A surface crowded with glutamate, lysine, arginine and glutamine poses an awkward chemical problem. These side chains are already well solvated by water, so a binder that covers them must offer suitable partners in exchange. Here such a surface, made mostly of helix and loop, belonged to an NADPH-dependent FMN reductase-like domain-containing protein, and the binder was a 93-residue minibinder. The structures and outcomes below all came from models, and none was checked by experiment.

Target sequence: MKIVAFGASNSSTSINKALASYAANQIDGAEVKVLDLNDYQVPMFSEDTEKEIGQAEGAKAFLADLEQADAIIVSFAEHNGSYTAAYKNLFDWSTRIERNVFQEKPVVYLATSPGPGGAQTVLAAATGSAPYFGAKVKASLSVPSFYDNFDLEAGTFRNAEIEQQLKQAVGEISATAVIA

Starting binder sequence: QDEMVQEYQDELEERLQEYAERYQQYDPEDELGAALRRVFARNAAAEMNAFLQFARDRGAEDAEDVYQEMFDAFEAAVGPEGGEQLRQFAAQQ

Folding the sequences together gives this model.
Amino acid sequence: MKIVAFGASNSSTSINKALASYAANQIDGAEVKVLDLNDYQVPMFSEDTEKEIGQAEGAKAFLADLEQADAIIVSFAEHNGSYTAAYKNLFDWSTRIERNVFQEKPVVYLATSPGPGGAQTVLAAATGSAPYFGAKVKASLSVPSFYDNFDLEAGTFRNAEIEQQLKQAVGEISATAVIA
Amino acid sequence: QDEMVQEYQDELEERLQEYAERYQQYDPEDELGAALRRVFARNAAAEMNAFLQFARDRGAEDAEDVYQEMFDAFEAAVGPEGGEQLRQFAAQQ
């Protein structure tokens, strides 16, 4: 089973990338590819730029990498109650190529933040819009207070209850991938 | 009676032409191009299957014939490899 995972952020120290990577690696037997949004450079989206360049090369590569997946895990970073500018811009360019960005694939949506909010606002927005963009959301989970709950150096959770919730969430992908 | 089925069919046929055009823009010998071809064919198949279900649910007796015509039109535009890809993705869903 091929899993593509990414944090919806372009930060080099993204806690959401770390969470998405951890989540994907909890699926036994999965072949995991962790994406870095910095690999999908696109200009700021505008209709004038689209008229000049057509389909953005970074968005083509992003869609192609998602196509390789049997399932997708995204952890959303939240900026000002919404998506990060980096993710939203790449997503907007991608929808100009194909609106069903997630290609009717099973997804697990995560979100985390350093504070107690756990990026719940962007998680709700992403989950609510998922059907319009071809994402079959199997589970969603907000992880508040990331540094209190996850040890980046060890690559493991400090909180067993949240870790169990995470494993249950990603287990929804494994359940659908097992031959009936 | 079947005005909604006909409107859906007309809109889907336009979208299938767009899928076929996008499919042809990409080189199948290139790994990126082959992947994007699969993206377009998979999504086209998904939309065709949704149409077939919608048309059947509304009692359209020609639903299957229209569905098969859509496969034929896509294959005519993109060639036999693309037509086979579309049929394979439609069967998998």

In the starting model, the binder's second helix supplied most of the interface. Its L32, A35 and L36 lay against target K60 and A64, its R38 and R42 formed salt bridges with target E67, and its F40 rested on target I97. Binder Y19 and N43 hydrogen-bonded to target E98. Each variant was made from, and compared with, the best design up to that point, called the parent sequence.

The first variant combined R22V and L32R, and the predicted loss was large. In the parent, R22 on the first helix had only grazed target Q55, R96 and I97, while L32 had leaned on target K60. The variant could not be placed reliably on the target, so its contacts were unknown. With two simultaneous mutations, neither could be singled out.

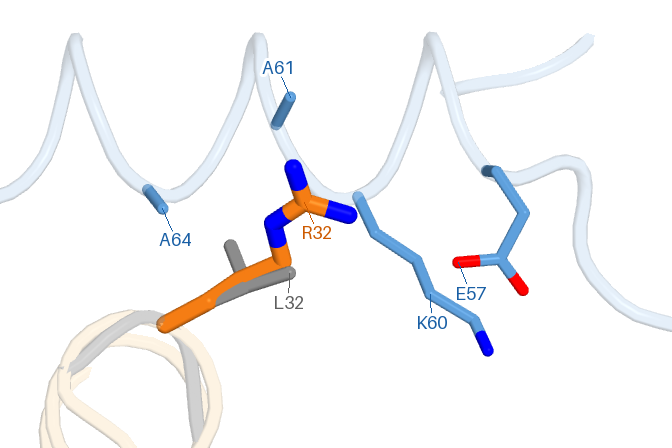
L32R overlaid on the parent's pose near target E57, K60, A61 and A64, with the old side chain gray, the new one orange and target residues blue. Here and below, any dashes link polar atoms that lie close in one sampled model; the description keeps to bonds found in a majority of the models.

N43G came out far ahead in the prediction. The asparagine, on the second helix, had hydrogen-bonded to target E98 and pressed against it, whereas glycine merely brushed E98 and N100. Elsewhere, binder V39 lost touch with target Q103, binder R42 gained contact and a hydrogen bond with that glutamine, and binder E47 formed a salt bridge with target R99. Removing the side chain may have let the helix settle more comfortably against this loop, outweighing the lost hydrogen bond. This variant became the parent sequence.

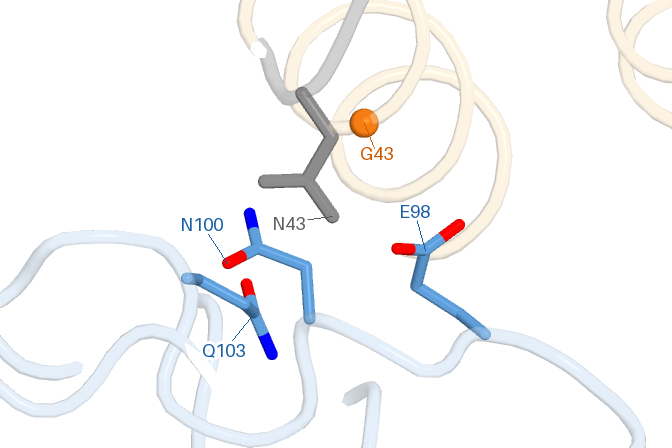
N43G beside target E98, N100 and Q103.

With R22Y, the modelled interaction got weaker. In the new parent, R22 hydrogen-bonded to the backbone of target R96 and I97, but tyrosine gave up those bonds and kept only a glancing contact with target Q55. A stiff ring probably could not follow the path that the long, flexible arginine took to the target.

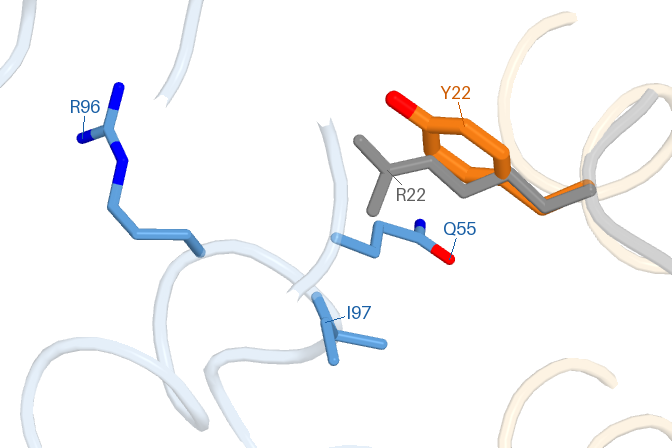
R22Y with target Q55, R96 and I97.

L36T was expected to hurt badly. Leucine had rested against target K60, whose hydrocarbon stem can serve as a nonpolar surface despite the charge at its tip. The threonine variant yielded no dependable model of the complex. Threonine is shorter, more polar and less suited to a helix, and any of these could have mattered.

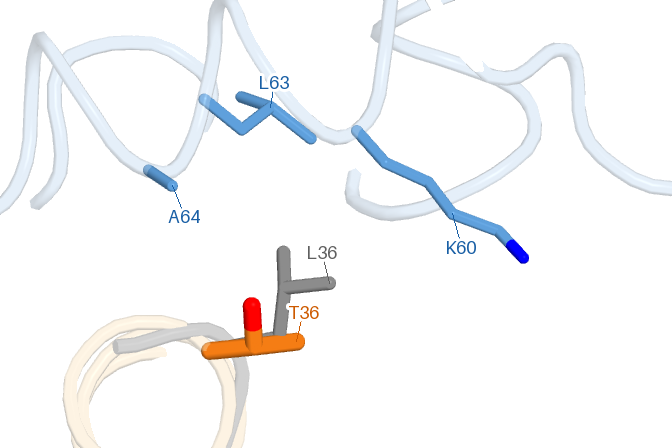
L36T near target K60, L63 and A64.

R38E fell far behind in the prediction. The arginine had lain along target E67 and formed a salt bridge with it, and after the mutation the binder's position was too uncertain to interpret. Setting one carboxylate opposite another would plausibly have turned attraction into repulsion.

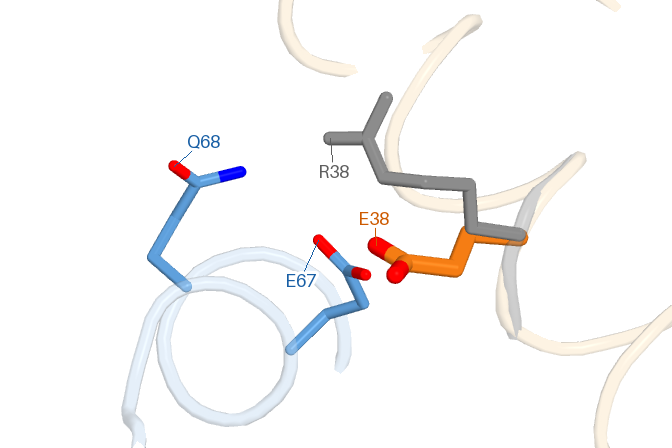
R38E overlaid on the parent's pose, with target E67 and Q68.

Q93N left the score essentially unchanged. At the binder's C-terminus, glutamine had made faint contact with target E104 and K136, and the shorter asparagine hydrogen-bonded to K136. An exposed bond at a chain end is probably worth little, since water can do the same job. The mutation was not kept.

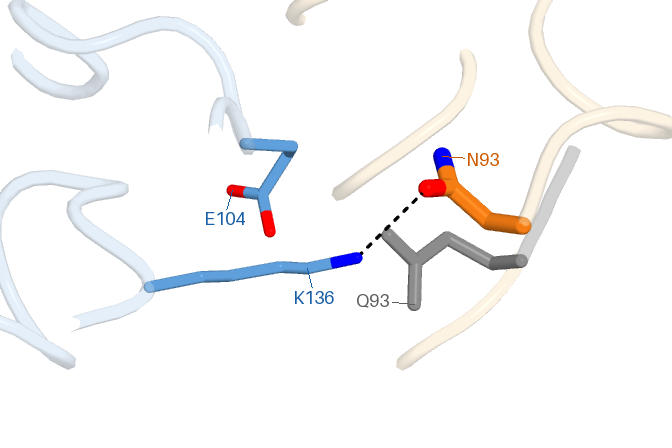
Q93N with target E104 and K136.

Together, Y19R and E47S gave a predicted gain. On the first helix, tyrosine had touched and hydrogen-bonded to target E98, and arginine replaced this with a salt bridge. On the second helix, serine gave up the salt bridge from E47 to target R99 and made no lasting contact. A positive partner for E98 was a reasonable explanation, although neither mutation was tried alone. Both passed into the parent sequence.

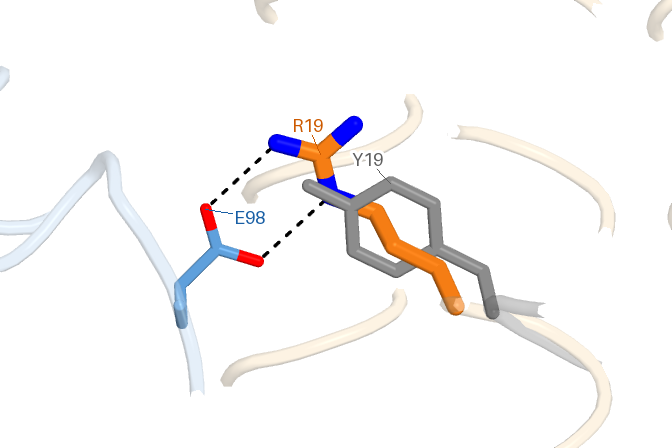
Y19R and target E98.

The pair Y26D and F40W was greatly inferior by the score. Y26, in the loop after the first helix, had hydrogen-bonded to target Q55 and K60 and lain against the lysine, while F40 had covered target I97. No trustworthy complex emerged for the variant. Aspartate lacks the ring's reach and surface, and tryptophan may have been too bulky beside I97, but their effects could not be separated.

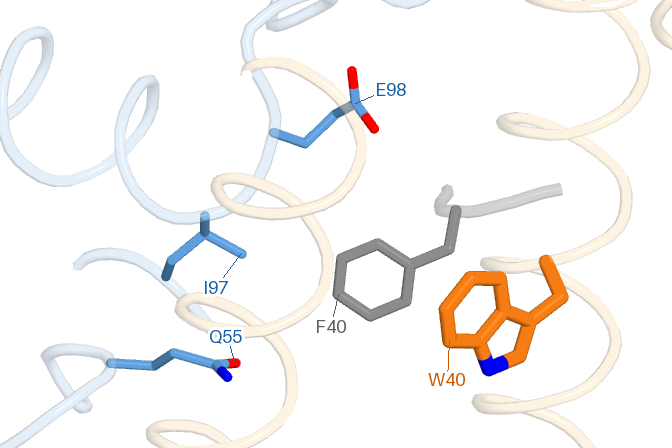
F40W overlaid on the parent's pose, with target Q55, I97 and E98.

R22M made no real difference to the prediction. Arginine had contacted target I97 and hydrogen-bonded to the backbone of R96 and I97. Methionine could not make those bonds, but it nestled against target Q55 and I97. Set beside the tyrosine result, this suggested that a long, flexible side chain mattered more here than charge. The parent retained R22.

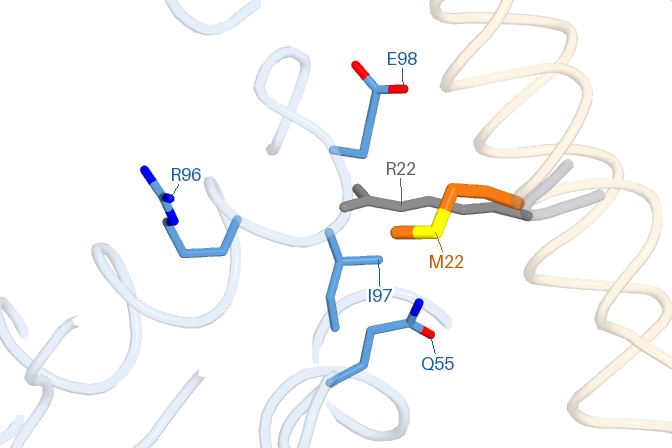
R22M among target Q55, R96, I97 and E98.

Combining Q25M with R38E brought a large predicted loss. Binder Q25, on the first helix, had hydrogen-bonded to target Q55, and R38 had paired with target E67. The variant's placement was unreliable. Because R38E had been very damaging by itself in an earlier parent, it could account for this result, leaving the effect of Q25M unknown.

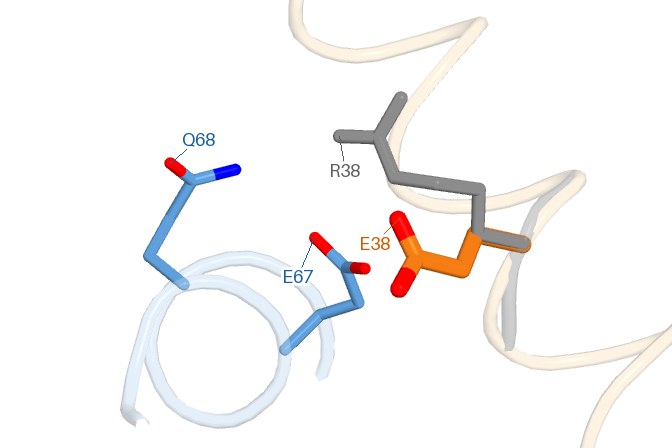
R38E, from the variant that also carried Q25M, overlaid on the parent's pose near target E67 and Q68.

The modelled interaction became much weaker with Y26W. Tyrosine's hydrogen bonds to target Q55 and K60 disappeared, as did its contact with the lysine. Tryptophan lay against target I97 instead, and binder V39 regained contact with target Q103, evidently without making up the difference. Being aromatic was not enough: the position seemed to need tyrosine's particular shape and hydroxyl group, which would also fit the result for the variant containing Y26D.

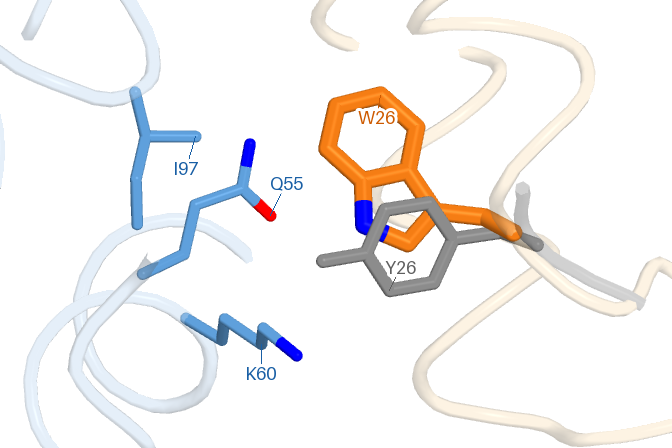
Y26W with target Q55, K60 and I97.

R38N came out level with the parent. The salt bridge to target E67 was gone, but asparagine stayed against the glutamate and hydrogen-bonded to it. A positive charge therefore appeared dispensable at this position. A neutral hydrogen-bond donor served about as well, in sharp contrast to the acid tried earlier. R38 stayed in the parent sequence.

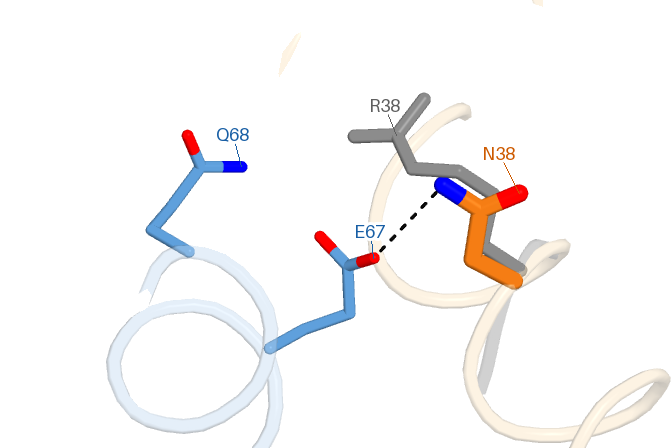
R38N beside target E67 and Q68.

F40P with G43A was expected to hurt severely. F40 had sat on target I97, and G43 had lain just within reach of target E98 and N100. The model could not settle on a position for this variant. Proline removes the aromatic ring and tends to break a helix, while alanine adds bulk where removing a side chain had helped. Either mutation, or both, could have been responsible.

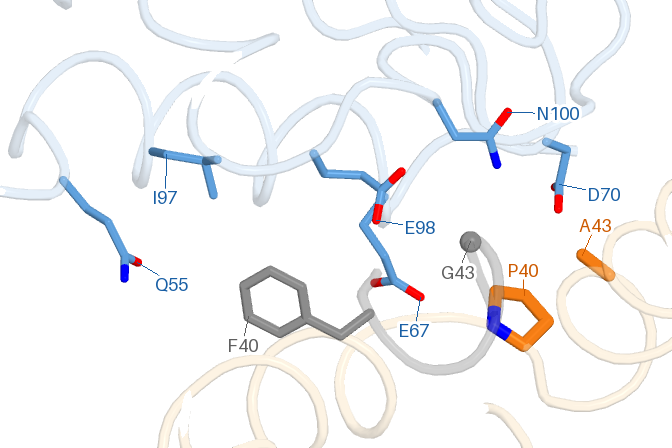
F40P and G43A overlaid on the parent's pose, with target residues including I97, E98 and N100.

L32W was neither superior nor inferior by the score. In this parent, leucine only skimmed target K60, A61 and A64. Tryptophan made fuller contact with each of them, and binder R22 also came to rest against target Q55. The added contact brought no predicted benefit, so simply covering more of this helix seemed insufficient, and the mutation was dropped.

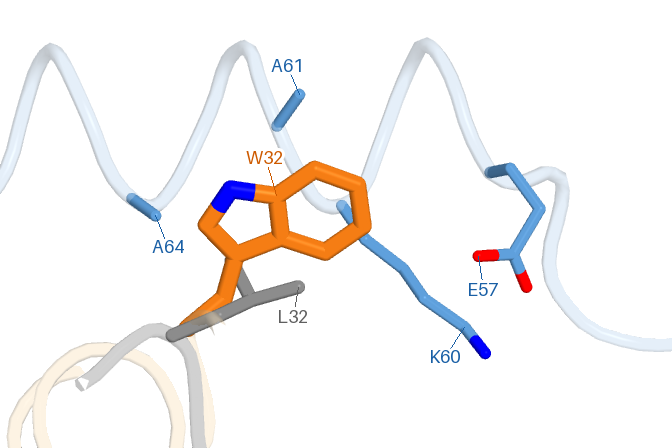
L32W with target E57, K60, A61 and A64.

L32R, on its own, was expected to help. Where leucine had made light contact, arginine lay firmly against target K60 and A61, while binder R42 lost its hydrogen bond to target Q103. The contacts did not fully explain the gain, since tryptophan had also touched more of the target. A charged tip may have suited this polar neighborhood, which includes target E57, although no salt bridge was seen. The result also cast suspicion on R22V in the first variant, with the caveat that the parent had since changed. L32R was carried forward.

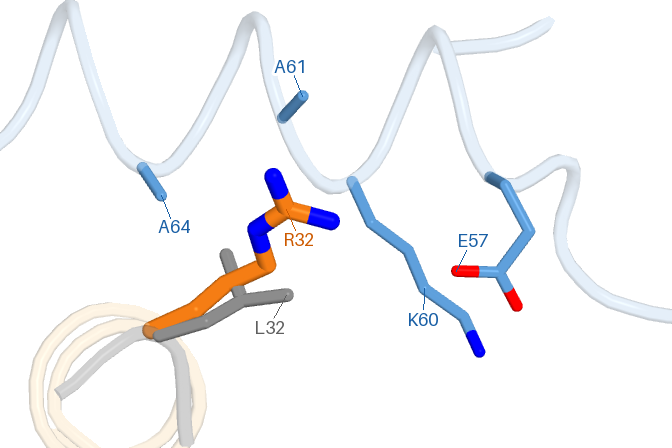
L32R with target E57, K60, A61 and A64.

R42D produced a large predicted loss. Arginine had formed a salt bridge with target E67 and touched target Q103, while sitting close to the like charge of target K105. Aspartate kept only the Q103 contact. Relieving the possible repulsion from K105 apparently counted for much less than losing the bridge and bringing an acid toward E67.

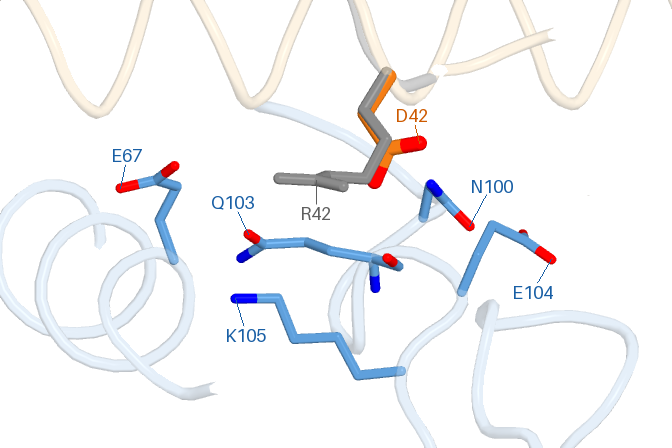
R42D with target E67, N100, Q103, E104 and K105.

M4L had no appreciable effect on the prediction. Near the start of the first helix, neither methionine nor leucine made persistent contact with the target, so little change was to be expected from exchanging one nonpolar side chain for another. The parent sequence stood.

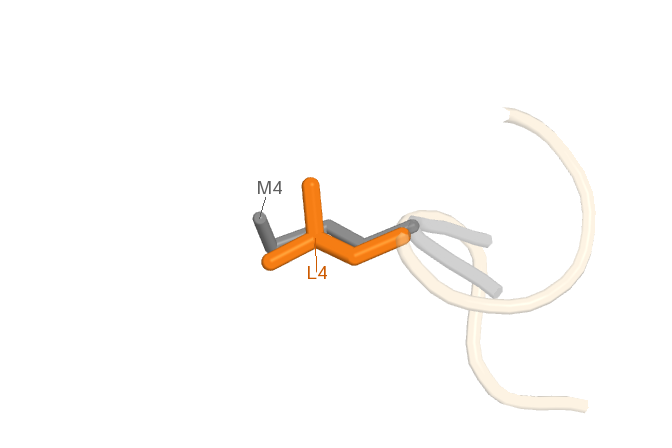
M4L, with no target residue close enough to be drawn.

The best design overall carried Y19R, L32R, N43G and E47S. It came out far ahead of the starting binder in the prediction, and its interface was modelled with confidence.

Final binder sequence: QDEMVQEYQDELEERLQERAERYQQYDPEDERGAALRRVFARGAAASMNAFLQFARDRGAEDAEDVYQEMFDAFEAAVGPEGGEQLRQFAAQQ

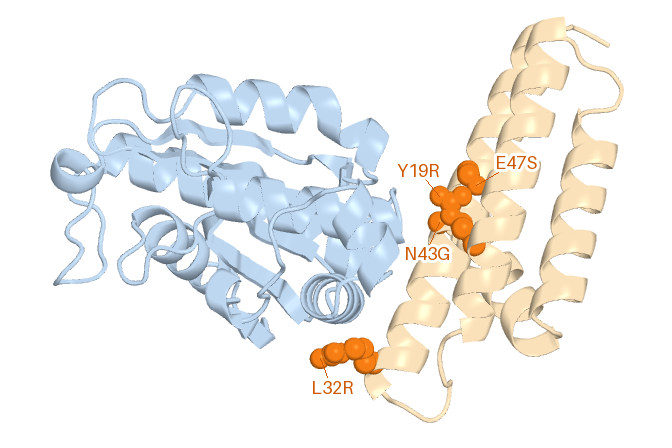
The final complex, with the target pale blue, the binder pale orange and the side chains that differ from the start shown as orange spheres.

Against this target, the predictions favored positive or hydrogen-bonding partners for the glutamates. Target E67 was best served by arginine at binder position 42 and by arginine or asparagine at 38. Target E98 paired with arginine at 19, although that gain was shared with E47S. Around target K60, the favored arrangement was tyrosine at 26, leucine at 36 and arginine at 32. Target I97 was met by phenylalanine at 40, which was never varied alone, and by a long, flexible residue at 22, either arginine or methionine. At 43, facing the target loop around E98, glycine was strongly preferred to asparagine.

The predictions disfavored acids opposite target E67, tyrosine at binder position 22, tryptophan at 26 and threonine at 36. Proline or tryptophan at 40 remained suspect, though each appeared only in a double mutant. Extra bulk at 32 and conservative swaps near the binder's ends offered no predicted advantage.